Student: What is the target, and where does the binder sit?

Tutor: It is an archaeal HTH dtxR-type domain-containing protein, possibly just one domain of it. The site is a mostly helical surface, rich in nonpolar side chains with some polar ones, and a 69-residue minibinder lays two helices against it.

Student: Here is the target sequence: MRKAKDYLLTIYTLQRKYKVARVRDVANYLGLTKAAVTITVKGLVRRGLVKHERYSYIELTPQGESLAVPLYTSAQRLAAIFRELGMSSAIARSTAEYIVVSAPGNVLSQFLTALEAFKKGG

And the starting binder: SEEERIKTLKRIIENLKVFLKLLKKEAKELKKNGASEKEIRSVKNPYRFLKRFYKSVKKKLKKAKKKAK

Computed backbone of the complex, before any changes:
């Protein structure tokens, strides 16, 4: 599940930033080969989470989007907090994305709540 | 309240320990499996940041406990 979450978050993030998500862009973002990304995307297509025709953009299905949007929202919240705590934008983003795709849902929720309180209290 | 601040700091420390352990384990697995330097760095950079933050929060917890006395 973490691998799928990482890809769905990345595809949605790229679409938000550049309007489209291509295999090469996902590969560059994740630090993977285009071949590795293609294999994983085919798996996501079989699971009904994305659509990808050869030589076209990767598109989220409604099901894929329903998984990606909460991940993106949580990652944006967490990255913003990290930036306010003094971290560079690149490190804040990569750290937030890792936590969001790796953490159990209850641990992530507890962490975000505590960090928001910490930010306000210093 | 200071008690609530201490509770918040403890919660952050607990969660950071979980994430640091996961990142360290993943870095070991990536190295063992011959992953690229770029893949390994994608785990090490977050680890270094969270470790620094963890140390900072522990320091704040010590100060908060002294103040509550």
């Amino acid at each position: 599940m973490r691998k799928a979450k990482d890809y769905l978050l990345t595809i949605y993030t790229l679409q938000r930033k550049y309007k489209v998500a291509r295999v090469r862009d996902v590969a560059n973002y994740l630090g993977l080969t285009k071949a590795a990304v293609t294999i994983t995307v085919k798996g996501l297509v079989r699971r009904g989470l994305v659509k990808h025709e050869r030589y076209s953009y990767i598109e989220l299905t409604p099901q894929g989007e329903s998984l990606a949007v909460p991940l993106y929202t949580s990652a944006q919240r967490l990255a913003a907090i990290f930036r306010e705590l003094g971290m560079s934008s690149a490190i804040a983003r990569s750290t937030a994305e890792y936590i969001v795709v790796s953490a159990p849902g209850n641990v992530l929720s507890q962490f975000l709540t505590a960090l928001e309180a910490f930010k306000k209290g210093g | 309240s200071e008690e609530e601040r201490i509770k918040t700091l403890k919660r952050i420390i607990e969660n950071l320990k979980v994430f640091l352990k996961l990142l360290k384990k993943e870095a070991k697995e990536l190295k063992k499996n011959g992953a690229s330097e770029k893949e390994i760095r994608s785990v090490k950079n977050p680890y270094r940041f969270l470790k620094r933050f963890y140390k900072s929060v522990k320091k704040k917890l010590k100060k908060a406990k002294k103040k509550a006395k």

How should I read the outcomes?

Tutor: All structures and binding effects here are predicted by computation rather than measured in a lab. Each variant swaps residues in the binder and is compared with the working design, the best one so far.

Student: What does F53->L do?

Tutor: Predicted binding is about the same. F53, on the binder's second helix, rests against target L85, L115 and F118. Leucine keeps only L85, yet seems an adequate nonpolar substitute. The working design keeps F53.

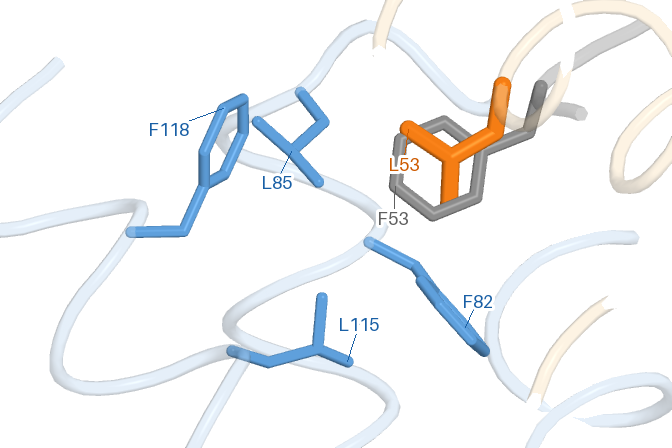
F53->L, with the old side chain gray, the new one orange, and target F82, L85, L115 and F118 blue. The close-ups each come from a single predicted structure, whose polar contacts are dashed; a bond that most other predictions lack is treated as absent in the text.

Student: And E39->N?

Tutor: It scores level with the working design and is not kept. E39, on the second helix, only grazes target G31, and asparagine finds no lasting partner, so there is probably little to lose.

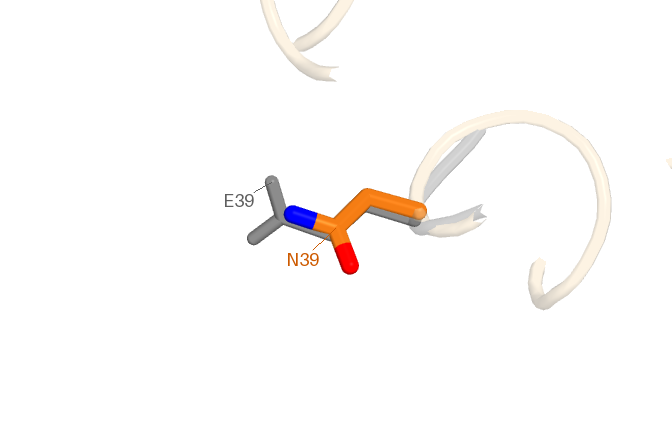
E39->N, with the old binder laid onto the new pose and no target residue close enough to draw.

Student: What about F19->K?

Tutor: That is a large predicted loss. F19, on the first helix, nestles among target I99, A103, V107 and F111. With lysine, the binder has no reliable placement, probably because a charge suits this nonpolar pocket poorly.

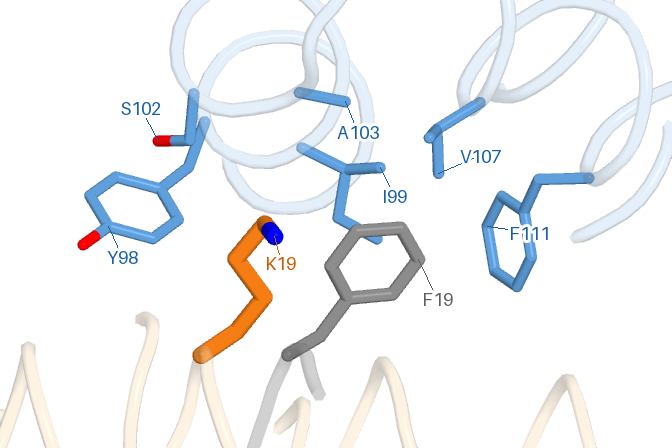
F19->K beside target I99, A103, V107 and F111.

Student: How does E26->M fare?

Tutor: It is predicted to weaken binding. E26, on the first helix, forms a salt bridge with target R2 and a hydrogen bond to target Y98. Methionine instead lies against target T95 and Y98, and the binder sits differently, so the loss is hard to assign to one contact.

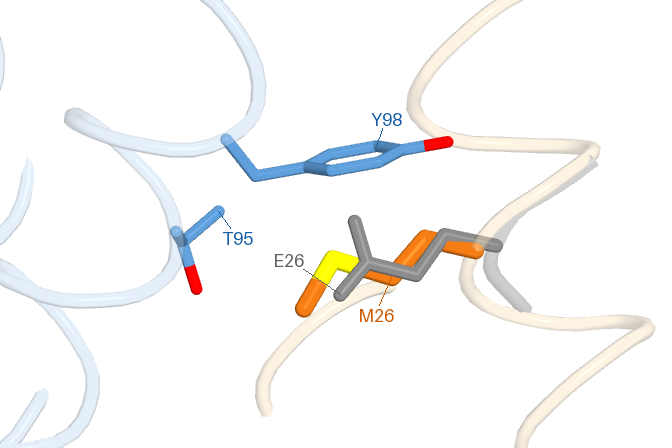
E26->M near target T95 and Y98, with the old binder laid onto the new pose.

Student: What happens with K38->E?

Tutor: There is no real predicted change, and K38 stays. This second-helix lysine touches target G31, while glutamate makes no consistent contact. Binder E26 also loses its salt bridge to target R2, which suggests that the bridge alone is not decisive.

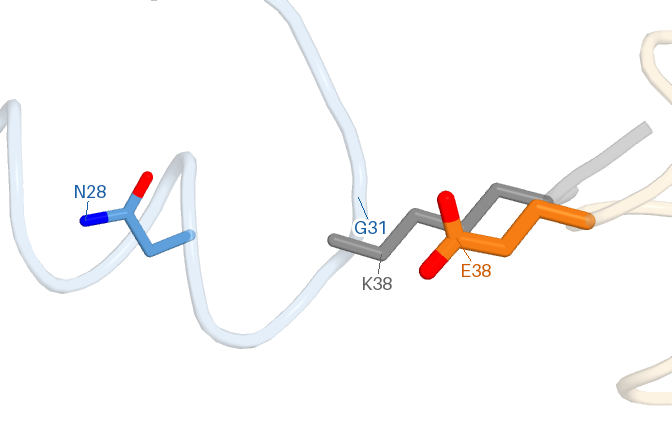
K38->E beside target N28 and G31.

Student: And F53->V?

Tutor: Predicted binding is weaker. Where phenylalanine reaches target L85, L115 and F118, valine only brushes L85. Since leucine is tolerated, valine may be too short, or its branching near the backbone may suit the helix less well.

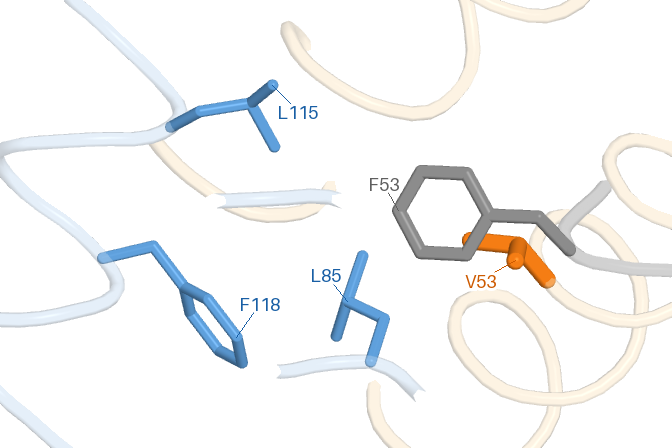
F53->V beside target L85, L115 and F118.

Student: What about L23->F together with L50->R?

Tutor: The pair scores far below the working design. L23, on the first helix, contacts target Y98, and L50, on the second, meets target F82, T95 and I99. The variant cannot be placed with confidence. A buried arginine is a plausible cause, but this variant does not separate the swaps.

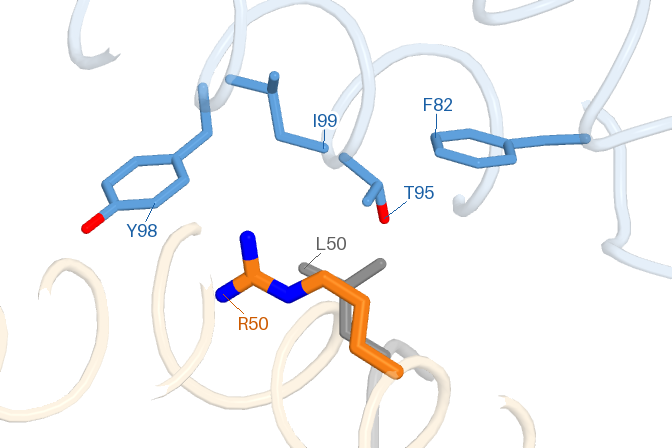
L50->R among target F82, T95, Y98 and I99.

Student: What does L16->V do?

Tutor: Predicted binding holds steady, and the swap is not adopted. Both side chains reach target F111 from the first helix, so the shorter one apparently suffices.

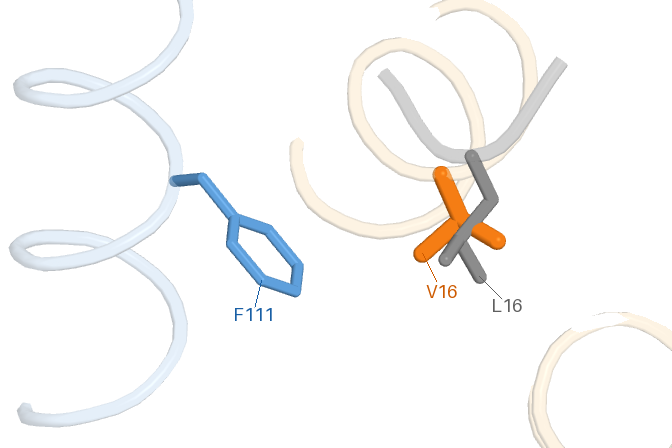
L16->V beside target F111.

Student: And L16->N with E26->P?

Tutor: Together they score about even with the working design, which remains the starting sequence. N16 still touches target F111. P26 trades the polar links to target R2 and Y98 for packing against T95 and Y98, in an altered pose. Methionine makes similar contacts and proline usually strains a helix, so the contacts do not explain this tolerance.

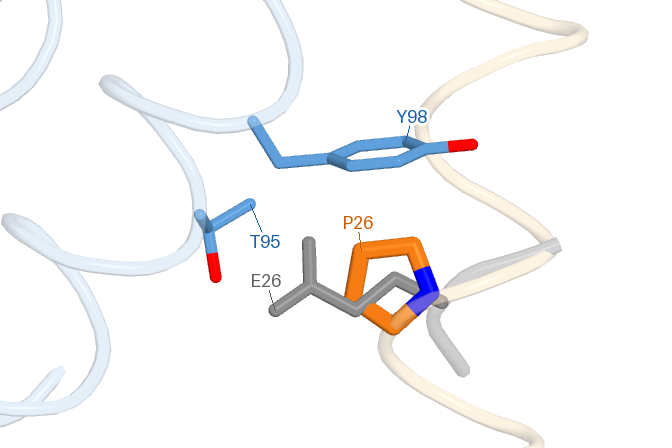
E26->P near target T95 and Y98, with the old binder laid onto the new pose.

Student: How does N15->I fare?

Tutor: It is a predicted gain, and I15 enters the working design. Asparagine, on the first helix, touches only target F111, whereas isoleucine also reaches V107 and Q110. A nonpolar side chain probably covers this largely greasy patch better than an amide.

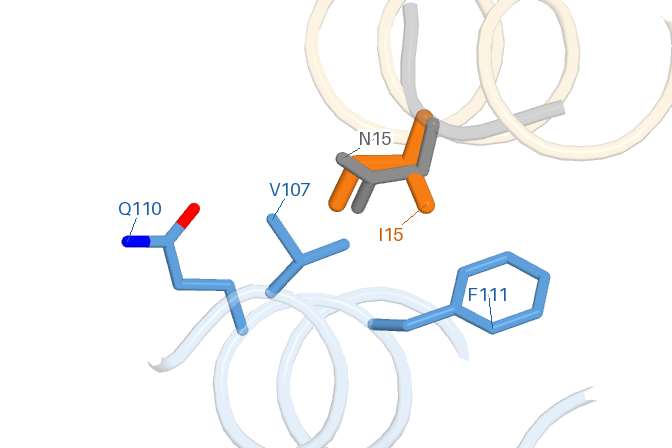
N15->I beside target V107, Q110 and F111.

Student: What about L50->R alone?

Tutor: Predicted binding is far weaker. L50 now rests on target F82 and T95, and with arginine no dependable pose emerges. This swap is thus damaging without L23->F, likely because it forces a long, charged group into a mostly nonpolar space.

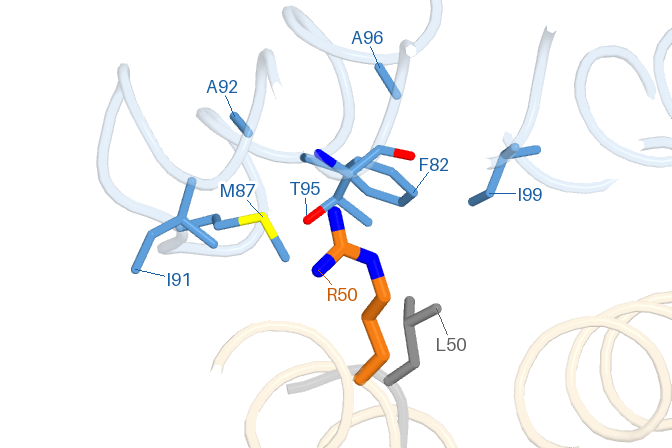
L50->R near target F82, M87, I91, T95 and I99, with the variant laid onto the earlier design's pose.

Student: What happens with E26->D?

Tutor: It brings a large predicted gain and is carried forward. In the working design, E26 has only its salt bridge to target R2. Aspartate keeps that while hydrogen bonding to and packing against target Y98. Binder L23 also gains a backbone hydrogen bond to Y98, and binder V18 meets target P104. The same charge on a shorter side chain may let the helix settle closer.

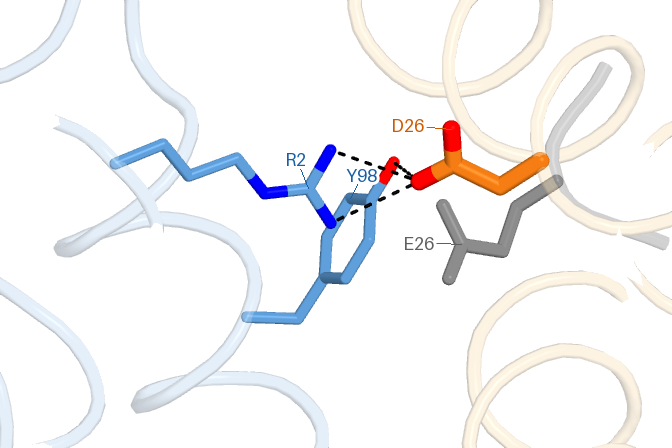
E26->D beside target R2 and Y98.

Student: And L9->R with F49->A?

Tutor: The pair is predicted to strengthen binding, and both swaps join the working design. On the first helix, R9 keeps leucine's contact with target F118 and adds a hydrogen bond to the backbone of target G122, while binder R5 loses its own bond there. On the second, F49 touches target F82 and M87, and alanine retains only M87. Either swap, or both, could account for the gain.

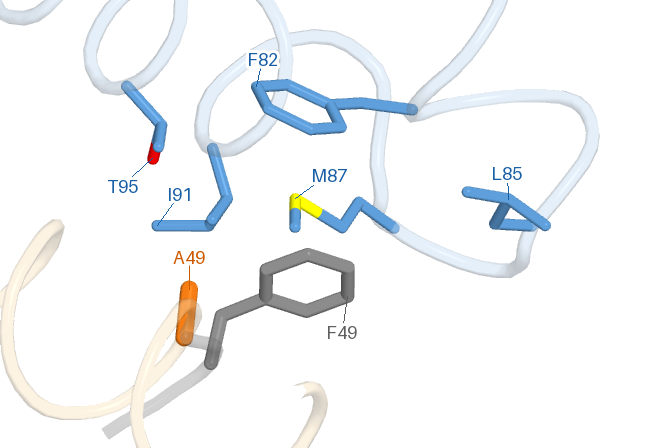
F49->A near target F82, L85, M87, I91 and T95.

Student: What does V57->F do?

Tutor: Predicted binding is essentially unchanged, so V57 stays. Either residue leans on target F118 from the second helix. Nearby, binder F53 gains target F82 and M87 but loses L115, so the added bulk seems merely to rearrange the packing.

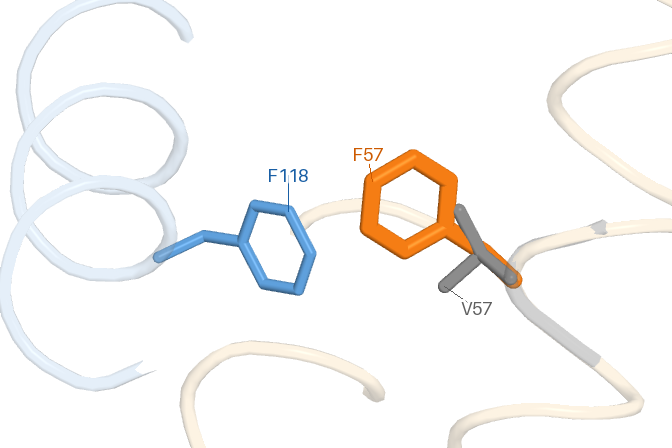
V57->F beside target F118.

Student: How does L16->V fare in this working design?

Tutor: Again it scores about the same and is left out. Valine preserves leucine's contact with target F111, as it does in the starting design.

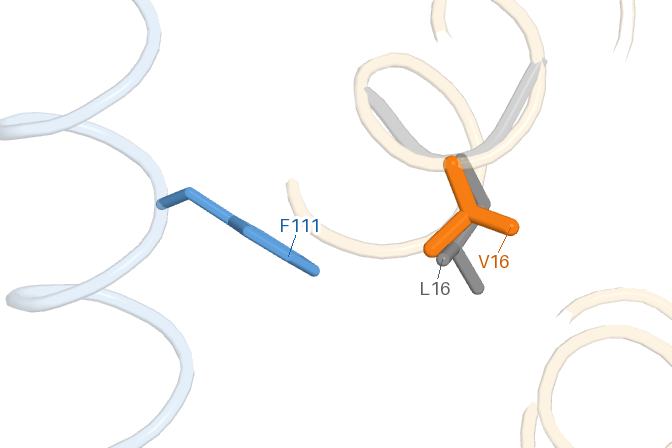
L16->V next to target F111.

Student: And R9->A?

Tutor: The predicted effect is neutral, and R9 stays. Alanine gives up both the contact with target F118 and the hydrogen bond to target G122. Those appear dispensable, which hints that F49->A matters in the earlier pair, although no variant makes that swap alone.

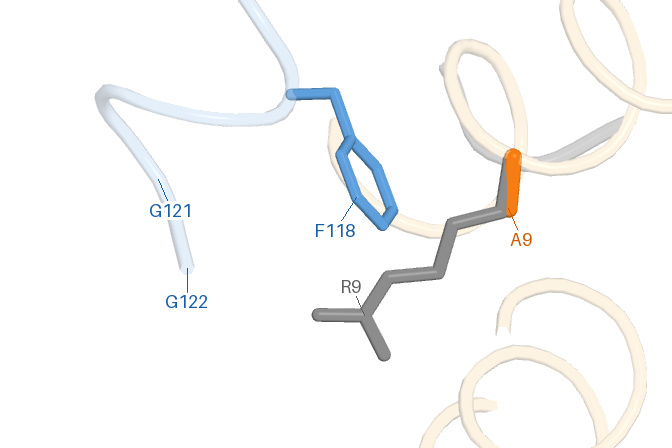
R9->A near target F118, G121 and G122.

Student: What about I12->R with L16->A?

Tutor: They are predicted to weaken binding sharply. On the first helix, I12 fits against target A114, L115 and F118, and L16 against target F111. With both replaced, the binder's placement becomes uncertain. Position 16 tolerates other swaps, so I suspect the charge at 12, but alanine may contribute.

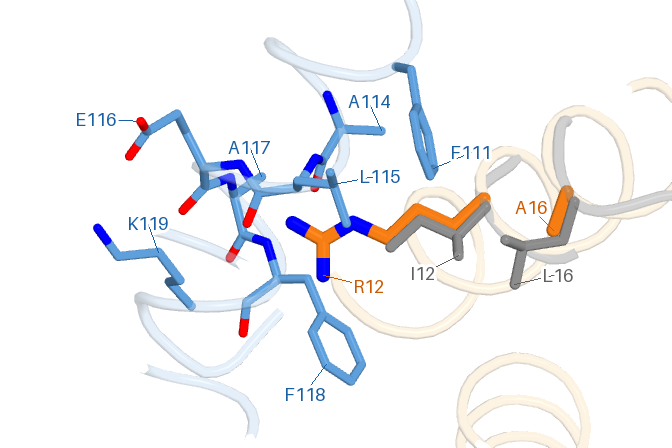
I12->R and L16->A near target F111, A114, L115 and F118, with the variant laid onto the earlier design's pose.

Student: Which design comes out best overall?

Tutor: The one carrying N15->I, E26->D, L9->R and F49->A. Its predicted binding is far stronger than the starting design's, and its interface is modelled with confidence.

Its sequence is: SEEERIKTRKRIIEILKVFLKLLKKDAKELKKNGASEKEIRSVKNPYRALKRFYKSVKKKLKKAKKKAK

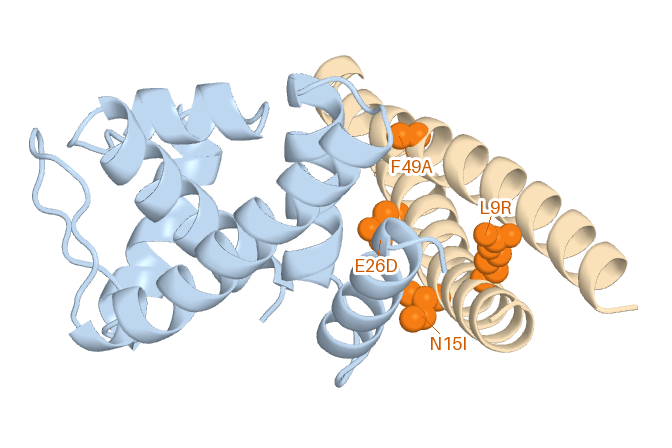
The final complex, with the target pale blue, the binder pale orange, and side chains that differ from the start as orange spheres.

Student: So what does this target want from a binder?

Tutor: The predictions favor a nonpolar face spanning both helices. On the first, binder I12, I15 and F19 cover the target surface from I99 and V107 through F111 to L115 and F118. On the second, binder L50 meets target T95 and I99, while position 53 does better with phenylalanine or leucine than valine beside target L85. At binder position 26, the favored side chain is the short, acidic aspartate, engaging target R2 and Y98 together.

Binder positions 9, 16, 38, 39 and 57 accept the single swaps tried, and alanine is enough at 49. The predictions argue against methionine at 26, valine at 53 and, above all, positive charge within the nonpolar face, at 19, at 50 and probably at 12.